# A nanobody against RNA polymerase subunit sigma-24

A helical phenylalanine stands out among the aliphatic, polar and arginine side chains of this site on RNA polymerase subunit sigma-24 from the PVC group. The target sequence, possibly one domain of the protein, is: MDEYERLVDAYRKGDDTALERLVQSLRRPLYGFIYHMTEGRDDADDIFQETWRRAIRRLSRFRTGNFRAWLFRIAHNLIIDRARRNRLLTRPDEDSPDPLALLPDKRPTPDQEAIHSETARRIAEAVAALPPEQREVFVLRTQLGLSFREIAAIQKTSINTALGRMHYAIQRLRRDLLDLRPDTGQDSES

The binder is a nanobody that starts as: QVQLVETGGGLVQPGGSLKLSCAASGSIFGFIEVGWYRQAPGKQRELVATMYLFGGTESEDSVKGRFTISRDNAKNTVYLQMNSLKPEDTAVYYCNAHDLLDFNAEYWGQGTQVTVSS

This is the structural model for those sequences.
């Protein structure tokens, strides 16, 4: 039984502080995932709050397995629902400046050290340009370290499809970032 | 070509602390993931902790709360702070990384010995 499942069990047994610890331990990775999958800080904040609201409401019904994957599936569904509404009902408005510069001190942020270099900025932009299913696999893997079995469950697909999406995500990132490699003229032994 | 160099191992008493470093050499922009693994005598190599590209971390339950993974992106270095060490933590610790820009590139260090005994 992992740490998150222990906290869920403790909460069910009346330890009210266990819920707060659970939320705090998952706050940063959850927000980071949502932030990378949405197009605006306001959307990310809304989805983050709604994910937790639904998770807490349904916590007594969480059966077994991986709590983290269960939570992120709730976020996944909300992201998909928001994207469908935006495509059908509204046009995207022009965004404000750098979203990380605008995030309040109480909200979790992505790794700010990764944003402070030109290379990190280029990687973040390239990730944002990935197709949604590929971007999601990449972010779930690199933000949370979910297994491809867990990622496939979140995406409602096969493990082989999730692996393929990761493969194509890396290939696109390599093409988009090729100019950042200082000695790309010589291949290493494959 | 990236090379990984682990440092910081040694002999320590139970309850003590060590800080391991995994420094990457060569030209690289970041790792999709960097992991610390350990292998005790007669056992299989096992994952201990992972640092991901976007700052996510994960630790095995047996070391959670005692071991903390962190990084310095400017130095391409990942650290493993090990506190409250137990004899069961005795192992060779290896750094492993997957490079974002070099598809299929997986790198392993040579390992650093950690021994916890009185």
């Amino acid at each position: 039984m992992d740490e998150y499942e222990r906290l869920v069990d403790a909460y069910r047994k009346g330890d009210d502080t266990a819920l707060e610890r659970l939320v705090q331990s998952l706050r940063r990775p959850l927000y980071g995932f949502i932030y990378h999958m949405t197009e605006g800080r306001d959307d990310a904040d809304d989805i983050f709050q709604e994910t937790w609201r639904r998770a807490i409401r349904r916590l007594s019904r969480f059966r077994t397995g991986n709590f983290r994957a269960w939570l992120f599936r709730i976020a996944h569904n909300l992201i998909i629902d928001r994207a469908r509404r935006n495509r059908l009902l509204t046009r995207p408005d022009e965004d404000s400046p750098d979203p990380l510069a605008l995030l309040p001190d109480k909200r979790p942020t992505p790794d700010q050290e990764a944003i402070h270099s030109e290379t990190a900025r280029r990687i973040a932009e390239a990730v944002a340009a990935l197709p949604p299913e590929q971007r999601e696999v990449f972010v779930l893997r690199t933000q949370l370290g979910l297994s491809f079995r867990e990622i496939a469950a979140i995406q409602k697909t096969s493990i082989n499809t999730a692996l393929g999406r990761m493969h194509y995500a890396i290939q696109r990132l390599r093409r988009d970032l090729l100019d950042l490699r200082p000695d790309t003229g010589q291949d290493s032994e494959s | 070509q990236v090379q990984l160099v682990e440092t910081g191992g040694g002999l320590v008493q139970p309850g003590g602390s060590l800080k391991l470093s995994c420094a990457a050499s060569g030209s690289i922009f970041g790792f999709i993931e960097v992991g610390w693994y350990r292998q005790a005598p007669g056992k299989q190599r096992e994952l201990v902790a992972t640092m991901y590209l976007f700052g996510g971390t994960e630790s095995e339950d047996s070391v959670k709360g005692r071991f903390t993974i962190s990084r310095d992106n400017a130095k391409n270095t990942v650290y493993l702070q090990m506190n409250s060490l137990k004899p069961e933590d005795t192992a060779v610790y290896y750094c492993n990384a997957h490079d974002l820009l070099d598809f299929n590139a997986e790198y392993w260090g040579q390992g650093t010995q950690v021994t916890v005994s009185s």

Numbering is sequential along each chain, with no antibody scheme. Structures and outcomes are all computed, not measured: each effect comes from comparing how well predicted interfaces score. Every candidate is built on, and judged against, the best design so far, called the current lead.

## The three binding loops

The first candidate changes binder Phe54 to Leu in CDR2, where the ring lies against target His36, Val127, Phe138 and Gln143. The calculation favors it, and it becomes the current lead. Leu54 touches target His36, Val139, Thr142 and Gln143, and its backbone hydrogen-bonds to that of Thr142. The smaller side chain probably lets the loop settle closer.

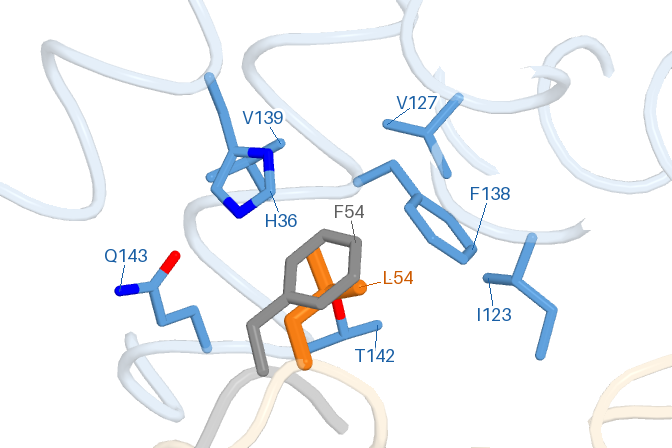
Binder Phe54 to Leu near target Phe138, Thr142 and Gln143, with the old side chain gray, the new one orange and target residues blue. Each close-up shows one of several predicted models, with close polar atoms joined by dashes; the text goes by what most predictions agree on, which may be fewer bonds.

Next come binder Phe31 to Ile and Gly56 to Ser. Phe31 rests on target Pro182, while Gly56 grazes target Gln143. The pair is strongly disfavored, and the binder cannot be placed reliably. Losing the ring or stiffening the glycine could each be responsible.

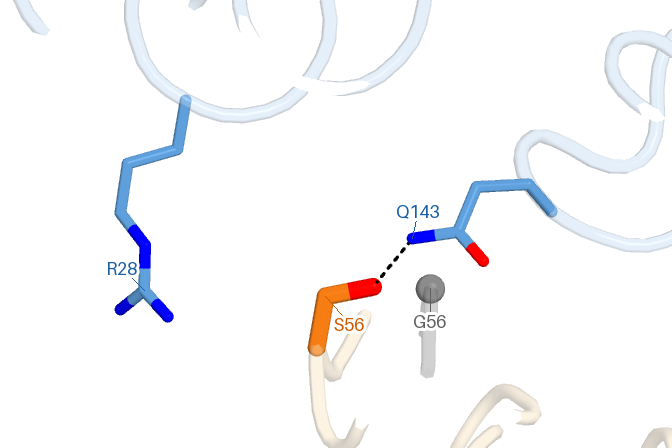
Binder Gly56 to Ser, with target Arg28 and Gln143.

Another candidate combines binder Phe31 to Val, again at the contact with target Pro182, and Leu101 to Ile, where the CDR3 leucine meets target Arg174 and Arg181. The calculation heavily disfavors it and finds no dependable binding mode. Both new residues branch close to the backbone, which may fit poorly, but their effects cannot be separated.

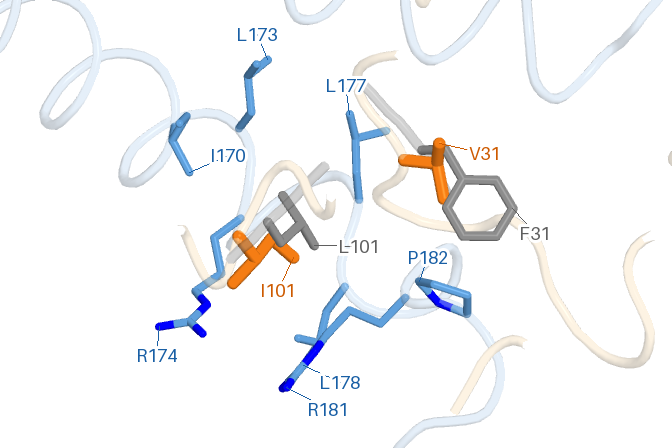
Binder Leu101 to Ile and Phe31 to Val, laid onto the earlier pose, near target Arg174, Arg181 and Pro182.

Binder Phe29 to Leu replaces a CDR1 ring that covers target Thr119, Ala120 and Ile123. The calculation is essentially indifferent, so the lead stands. Leu29 keeps only Ala120, suggesting that the ring's wider reach adds little.

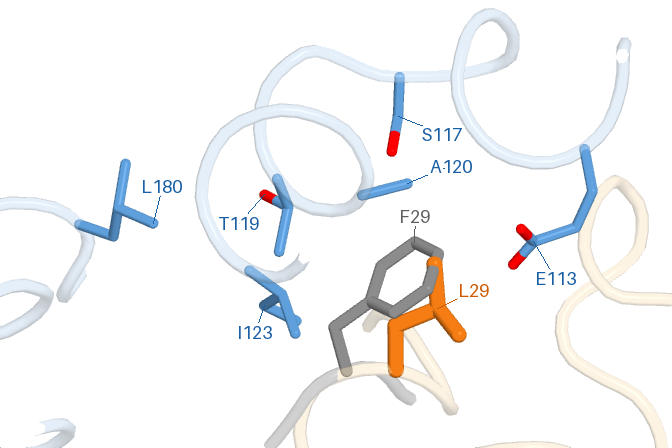
Binder Phe29 to Leu beside target Thr119, Ala120 and Ile123.

Binder Leu53 to Tyr alters a residue nestled against target Ile123 and Phe138. This is disfavored by a wide margin, and the complex becomes uncertain. A bulky ring with a polar hydroxyl is probably a poor match for this hydrophobic spot.

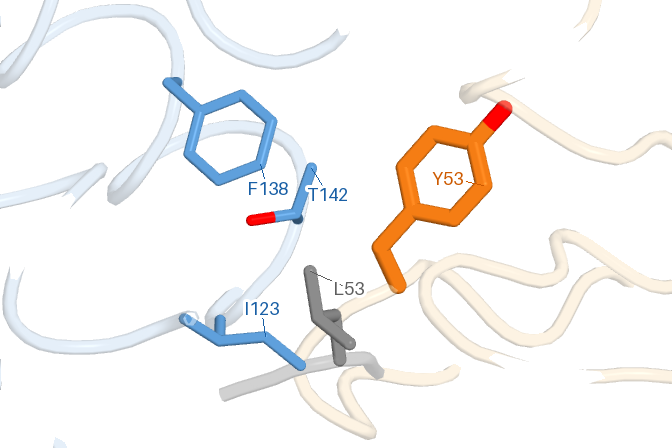
Binder Leu53 to Tyr among target Ile123, Phe138 and Thr142.

Binder Phe29 to Leu returns, now with Gly30 to Leu. Phe29 covers the target patch from Thr119 to Ile123, and Gly30 only brushes target Leu180 and Pro182. Favored by the calculation, the pair becomes the current lead. Leu29 touches target Thr119 and Ala120, Leu30 reaches Leu180 and Arg181, and binder Asp99 gains a salt bridge to Arg181. Since Leu29 alone is neutral, the benefit likely comes from Leu30 adding hydrophobic surface, perhaps helped by its smaller neighbor.

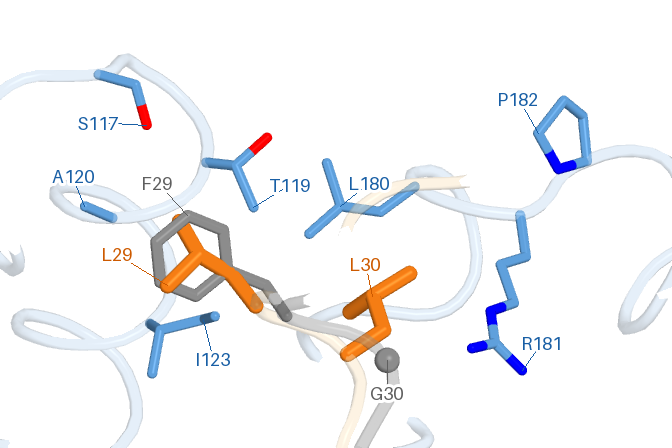
Binder Phe29 to Leu and Gly30 to Leu, with target Thr119, Ala120, Leu180 and Arg181.

The following candidate pairs binder Leu30 to Pro with Tyr52 to Trp. Leu30 contacts target Leu180 and Arg181, and Tyr52 lies over target Thr142, Leu144 and Gly145. The calculation sees little difference, and neither substitution is kept. Pro30 retains Arg181, Trp52 retains Thr142 and Gly145, and binder Gly55 and Gly56 gain backbone hydrogen bonds to Thr142. Both residues may be tolerated, or a gain may offset a loss.

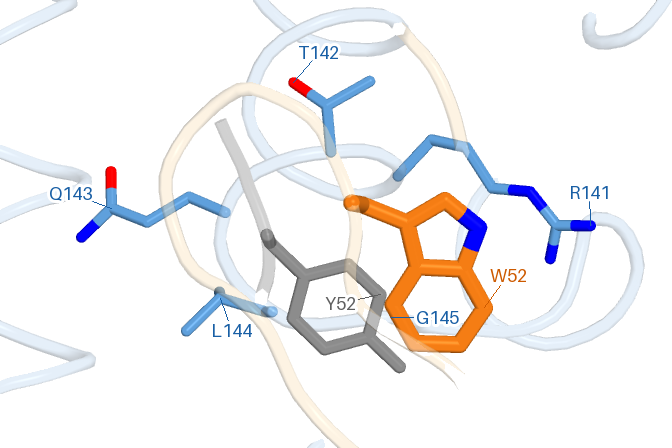
Binder Tyr52 to Trp over target Thr142, Leu144 and Gly145.

## The CDR2 turn and its neighbors

Binder Gly55 to Arg puts a long, charged side chain where glycine skims target Thr142. The calculation strongly disfavors it. Arg55 leans on target Gln143 and hydrogen-bonds to its backbone, but binder Leu54 loses its backbone bond to Thr142, Tyr52 leaves Thr142, and Leu53 leaves Phe138. The new bond seems to cost the loop its close fit.

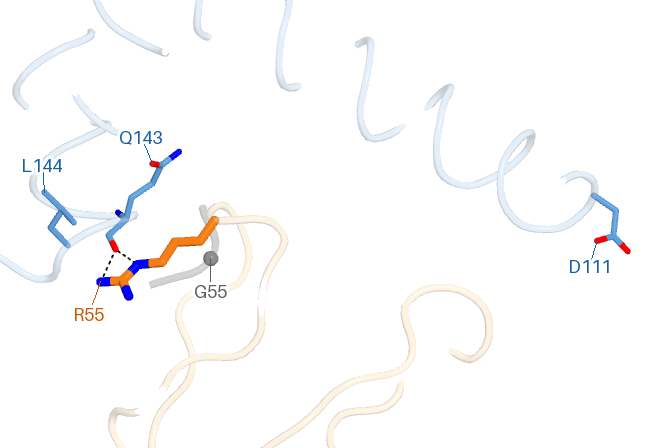
Binder Gly55 to Arg near target Gln143 and Leu144.

One position along, binder Gly56 to Gln replaces a residue whose backbone hydrogen-bonds to that of target Gln143. This is disfavored, though less severely. Gln56 touches target Gln143, Leu144 and Gly145, but the backbone bond disappears and binder Tyr52 loses Gly145. Glycine permits backbone angles that other residues resist, and this turn may need them.

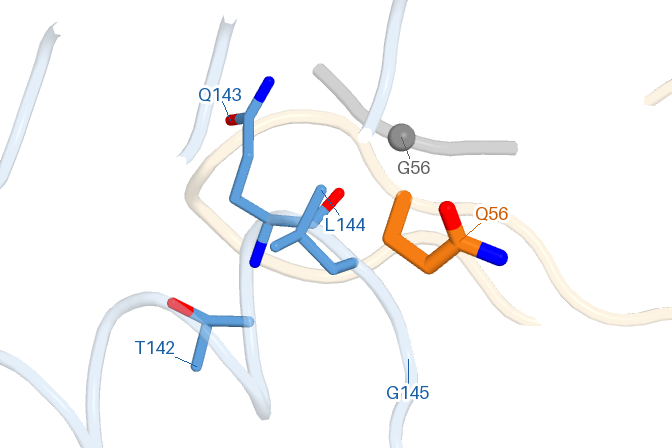
Binder Gly56 to Gln alongside target Gln143, Leu144 and Gly145.

Binder Gly56 to Arg is then tested with Leu101 to Gln. Gly56 makes the same bond to target Gln143, while Leu101 lies against target Arg174 and bonds to it through its own backbone. The candidate is sharply disfavored. The binder shifts: Arg56 bonds to the Gln143 backbone and touches Leu144, Gln101 keeps contact with Arg174 but loses the bond, and CDR1 slips off target Thr119, Ala120 and Leu180. Either substitution could drive the movement.

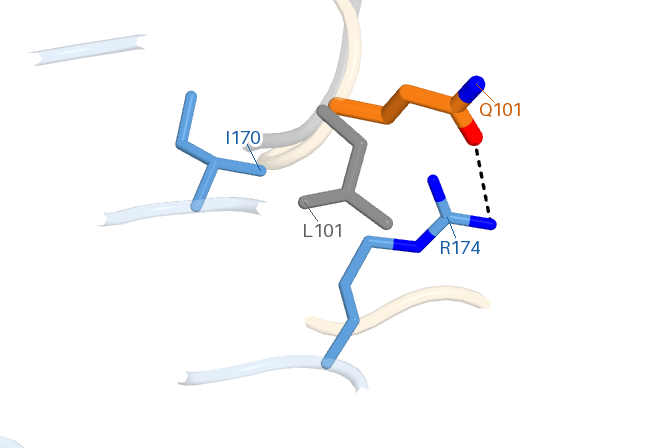
Binder Leu101 to Gln near target Ile170 and Arg174, with the old binder laid onto the new pose.

Binder Tyr52 to Ile removes the ring spread across target Thr142, Leu144 and Gly145. The calculation disfavors this by a large margin and yields no trustworthy arrangement. Given the near-neutral candidate containing Trp52, a broad, flat side chain seems to matter more than hydrophobicity alone.

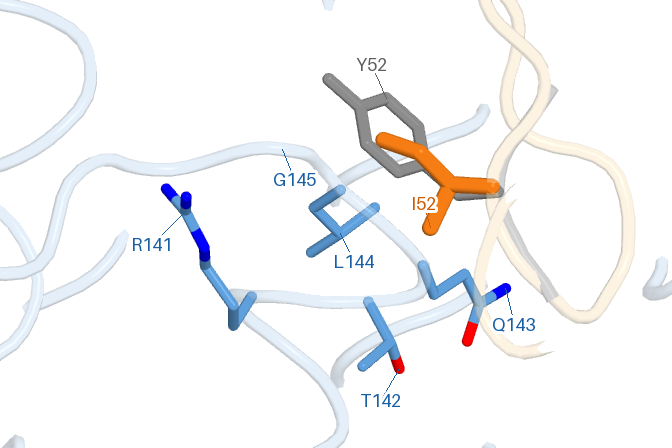
Binder Tyr52 to Ile beside target Thr142, Leu144 and Gly145.

## CDR3 and the flanks of CDR2

In CDR3, binder Phe103 to Pro exchanges a ring that sits against target Ile170. The calculation favors the substitution, which joins the current lead. Pro103 rests on target Arg174, the backbone hydrogen bond to that arginine passes from binder Leu101 to Leu100, and binder Ile32 moves from target Thr142 to Phe138. Proline restricts its backbone and may hold the loop in a suitable shape.

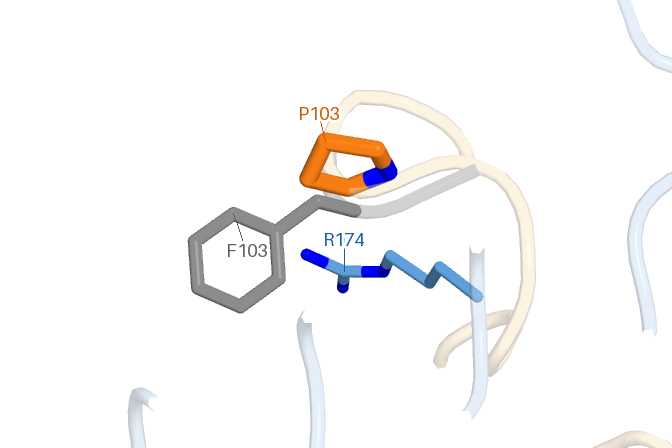
Binder Phe103 to Pro at target Arg174, with the old binder laid onto the new pose.

Binder Glu58 to Tyr changes a residue only marginally in touch with target Arg141 and Gly145. It is neither favored nor disfavored, and Glu58 stays. Tyr58 finds no lasting partner, as might be expected at the rim of an interface.

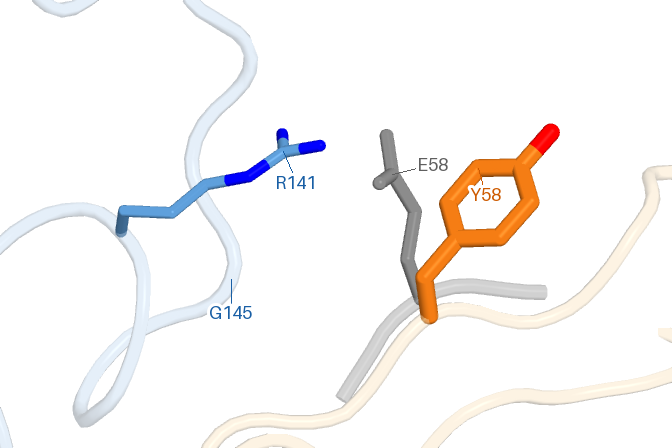
Binder Glu58 to Tyr near target Arg141 and Gly145.

Binder Tyr52 to Asn arrives together with Glu58 to Ala. In this lead, Tyr52 hydrogen-bonds to target Arg141 and covers Arg141, Thr142 and Gly145, with Glu58 at the edge of that patch. The calculation comes down heavily against the pair. Asn52 holds only Thr142, and Ala58 makes no steady contact. Loss of the ring is the likelier cause, given the Ile52 result, though Ala58 is never tested alone.

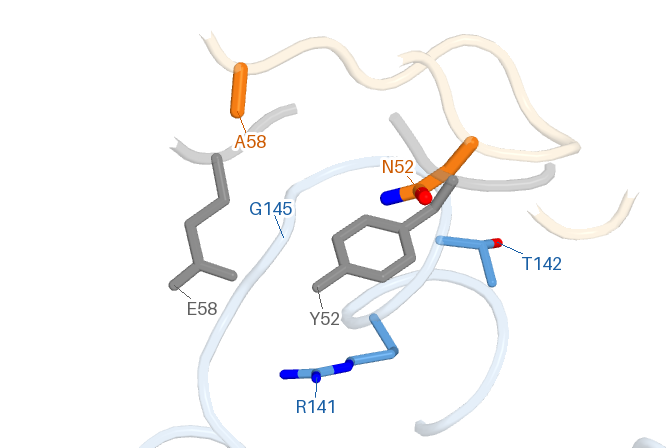
Binder Tyr52 to Asn and Glu58 to Ala, with target Arg141, Thr142 and Gly145.

Binder Leu100 to Glu introduces a charge at a residue whose backbone bonds to target Arg174. It is strongly disfavored. In a shifted complex, Glu100 forms a salt bridge with target Arg141 and touches Phe148, while binder Gly56 loses its bond to Gln143, Leu101 leaves Leu177, and Pro103 leaves Arg174. The charge apparently finds a partner at the expense of the established fit.

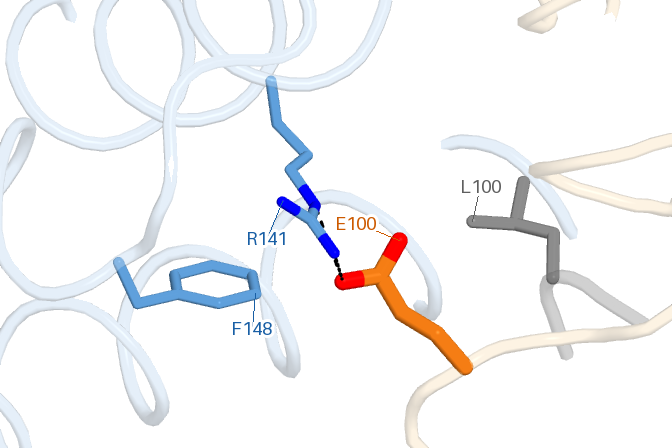
Binder Leu100 to Glu with target Arg141 and Phe148, the old binder laid onto the new pose.

Two conservative substitutions follow, binder Leu54 to Ile and Asp99 to Glu. Leu54 contacts target Phe138, Val139, Thr142 and Gln143 and shares a backbone bond with Thr142, while Asp99 forms the salt bridge to target Arg181. Together they are greatly disfavored, leaving no credible placement for the binder. Altered branching could disturb the turn, or extra length could misplace the charge.

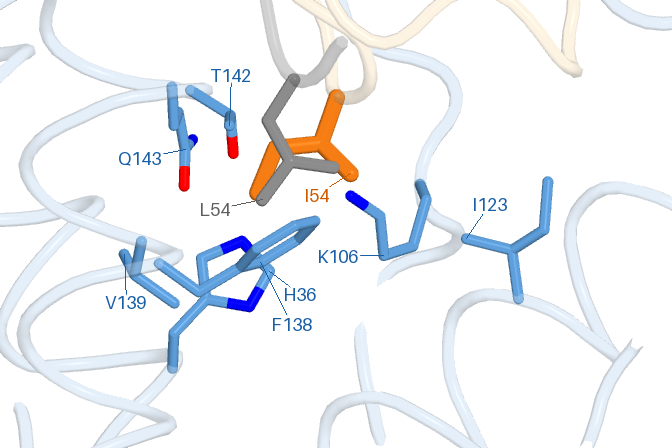
Binder Leu54 to Ile among target Phe138, Val139, Thr142 and Gln143.

Binder Glu58 to Ser is combined with His98 to Lys. Glu58 lightly brushes target Arg141 and Gly145, and His98 has no steady target contact. The calculation favors this candidate, making it the current lead. Ser58 just grazes Gly145 and Lys98 has no lasting partner either, while binder Leu53 regains target Ile123 and Leu54 loses Val139. These contacts do not explain the gain, and neither substitution can be credited alone.

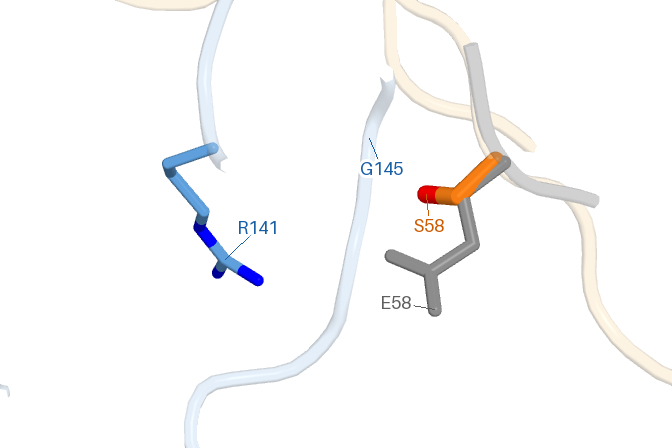
Binder Glu58 to Ser near target Arg141 and Gly145.

## The whole interface

That candidate is the best overall, strongly favored over the start and with a confidently predicted interface. It carries Leu29, Leu30, Leu54, Ser58, Lys98 and Pro103: QVQLVETGGGLVQPGGSLKLSCAASGSILLFIEVGWYRQAPGKQRELVATMYLLGGTSSEDSVKGRFTISRDNAKNTVYLQMNSLKPEDTAVYYCNAKDLLDPNAEYWGQGTQVTVSS

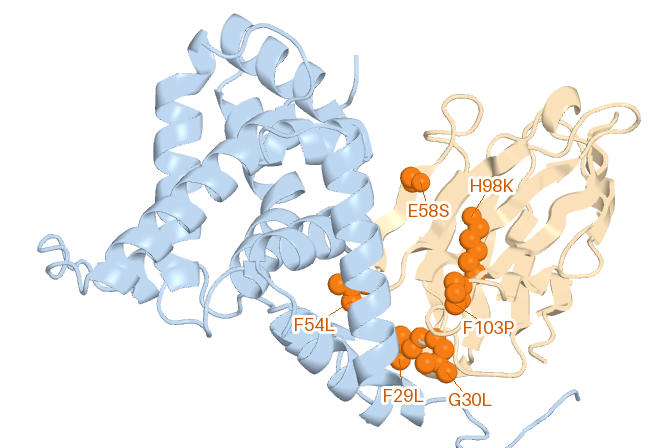
The final complex, target pale blue and binder pale orange, with side chains that differ from the start as orange spheres.

The predictions favor a binder whose CDR2 backbone hydrogen-bonds to the backbone of target Thr142 and Gln143, with glycines at binder positions 55 and 56. Beside that turn, they favor leucines at 53 and 54 for the surface around target Ile123 and Phe138, and a large aromatic at 52 over target Thr142 and Gly145.

On the other loops, they favor mostly nonpolar side chains: binder Leu30 against target Leu180, Leu101 against Leu177 and Arg181, and Pro103 against Arg174. Binder position 29 accepts phenylalanine or leucine at target Thr119 and Ala120, and position 58 appears permissive.

The predictions disfavor long side chains at 55 and 56, tyrosine at 53, loss of the ring at 52, and a negative charge at 100. Binder Phe31, Asp99 and Leu101 are changed only in disfavored pairs, so keeping them is prudent, although their individual importance is unresolved. A new hydrogen bond or salt bridge is not expected to strengthen binding here if it displaces the loops that carry the interface.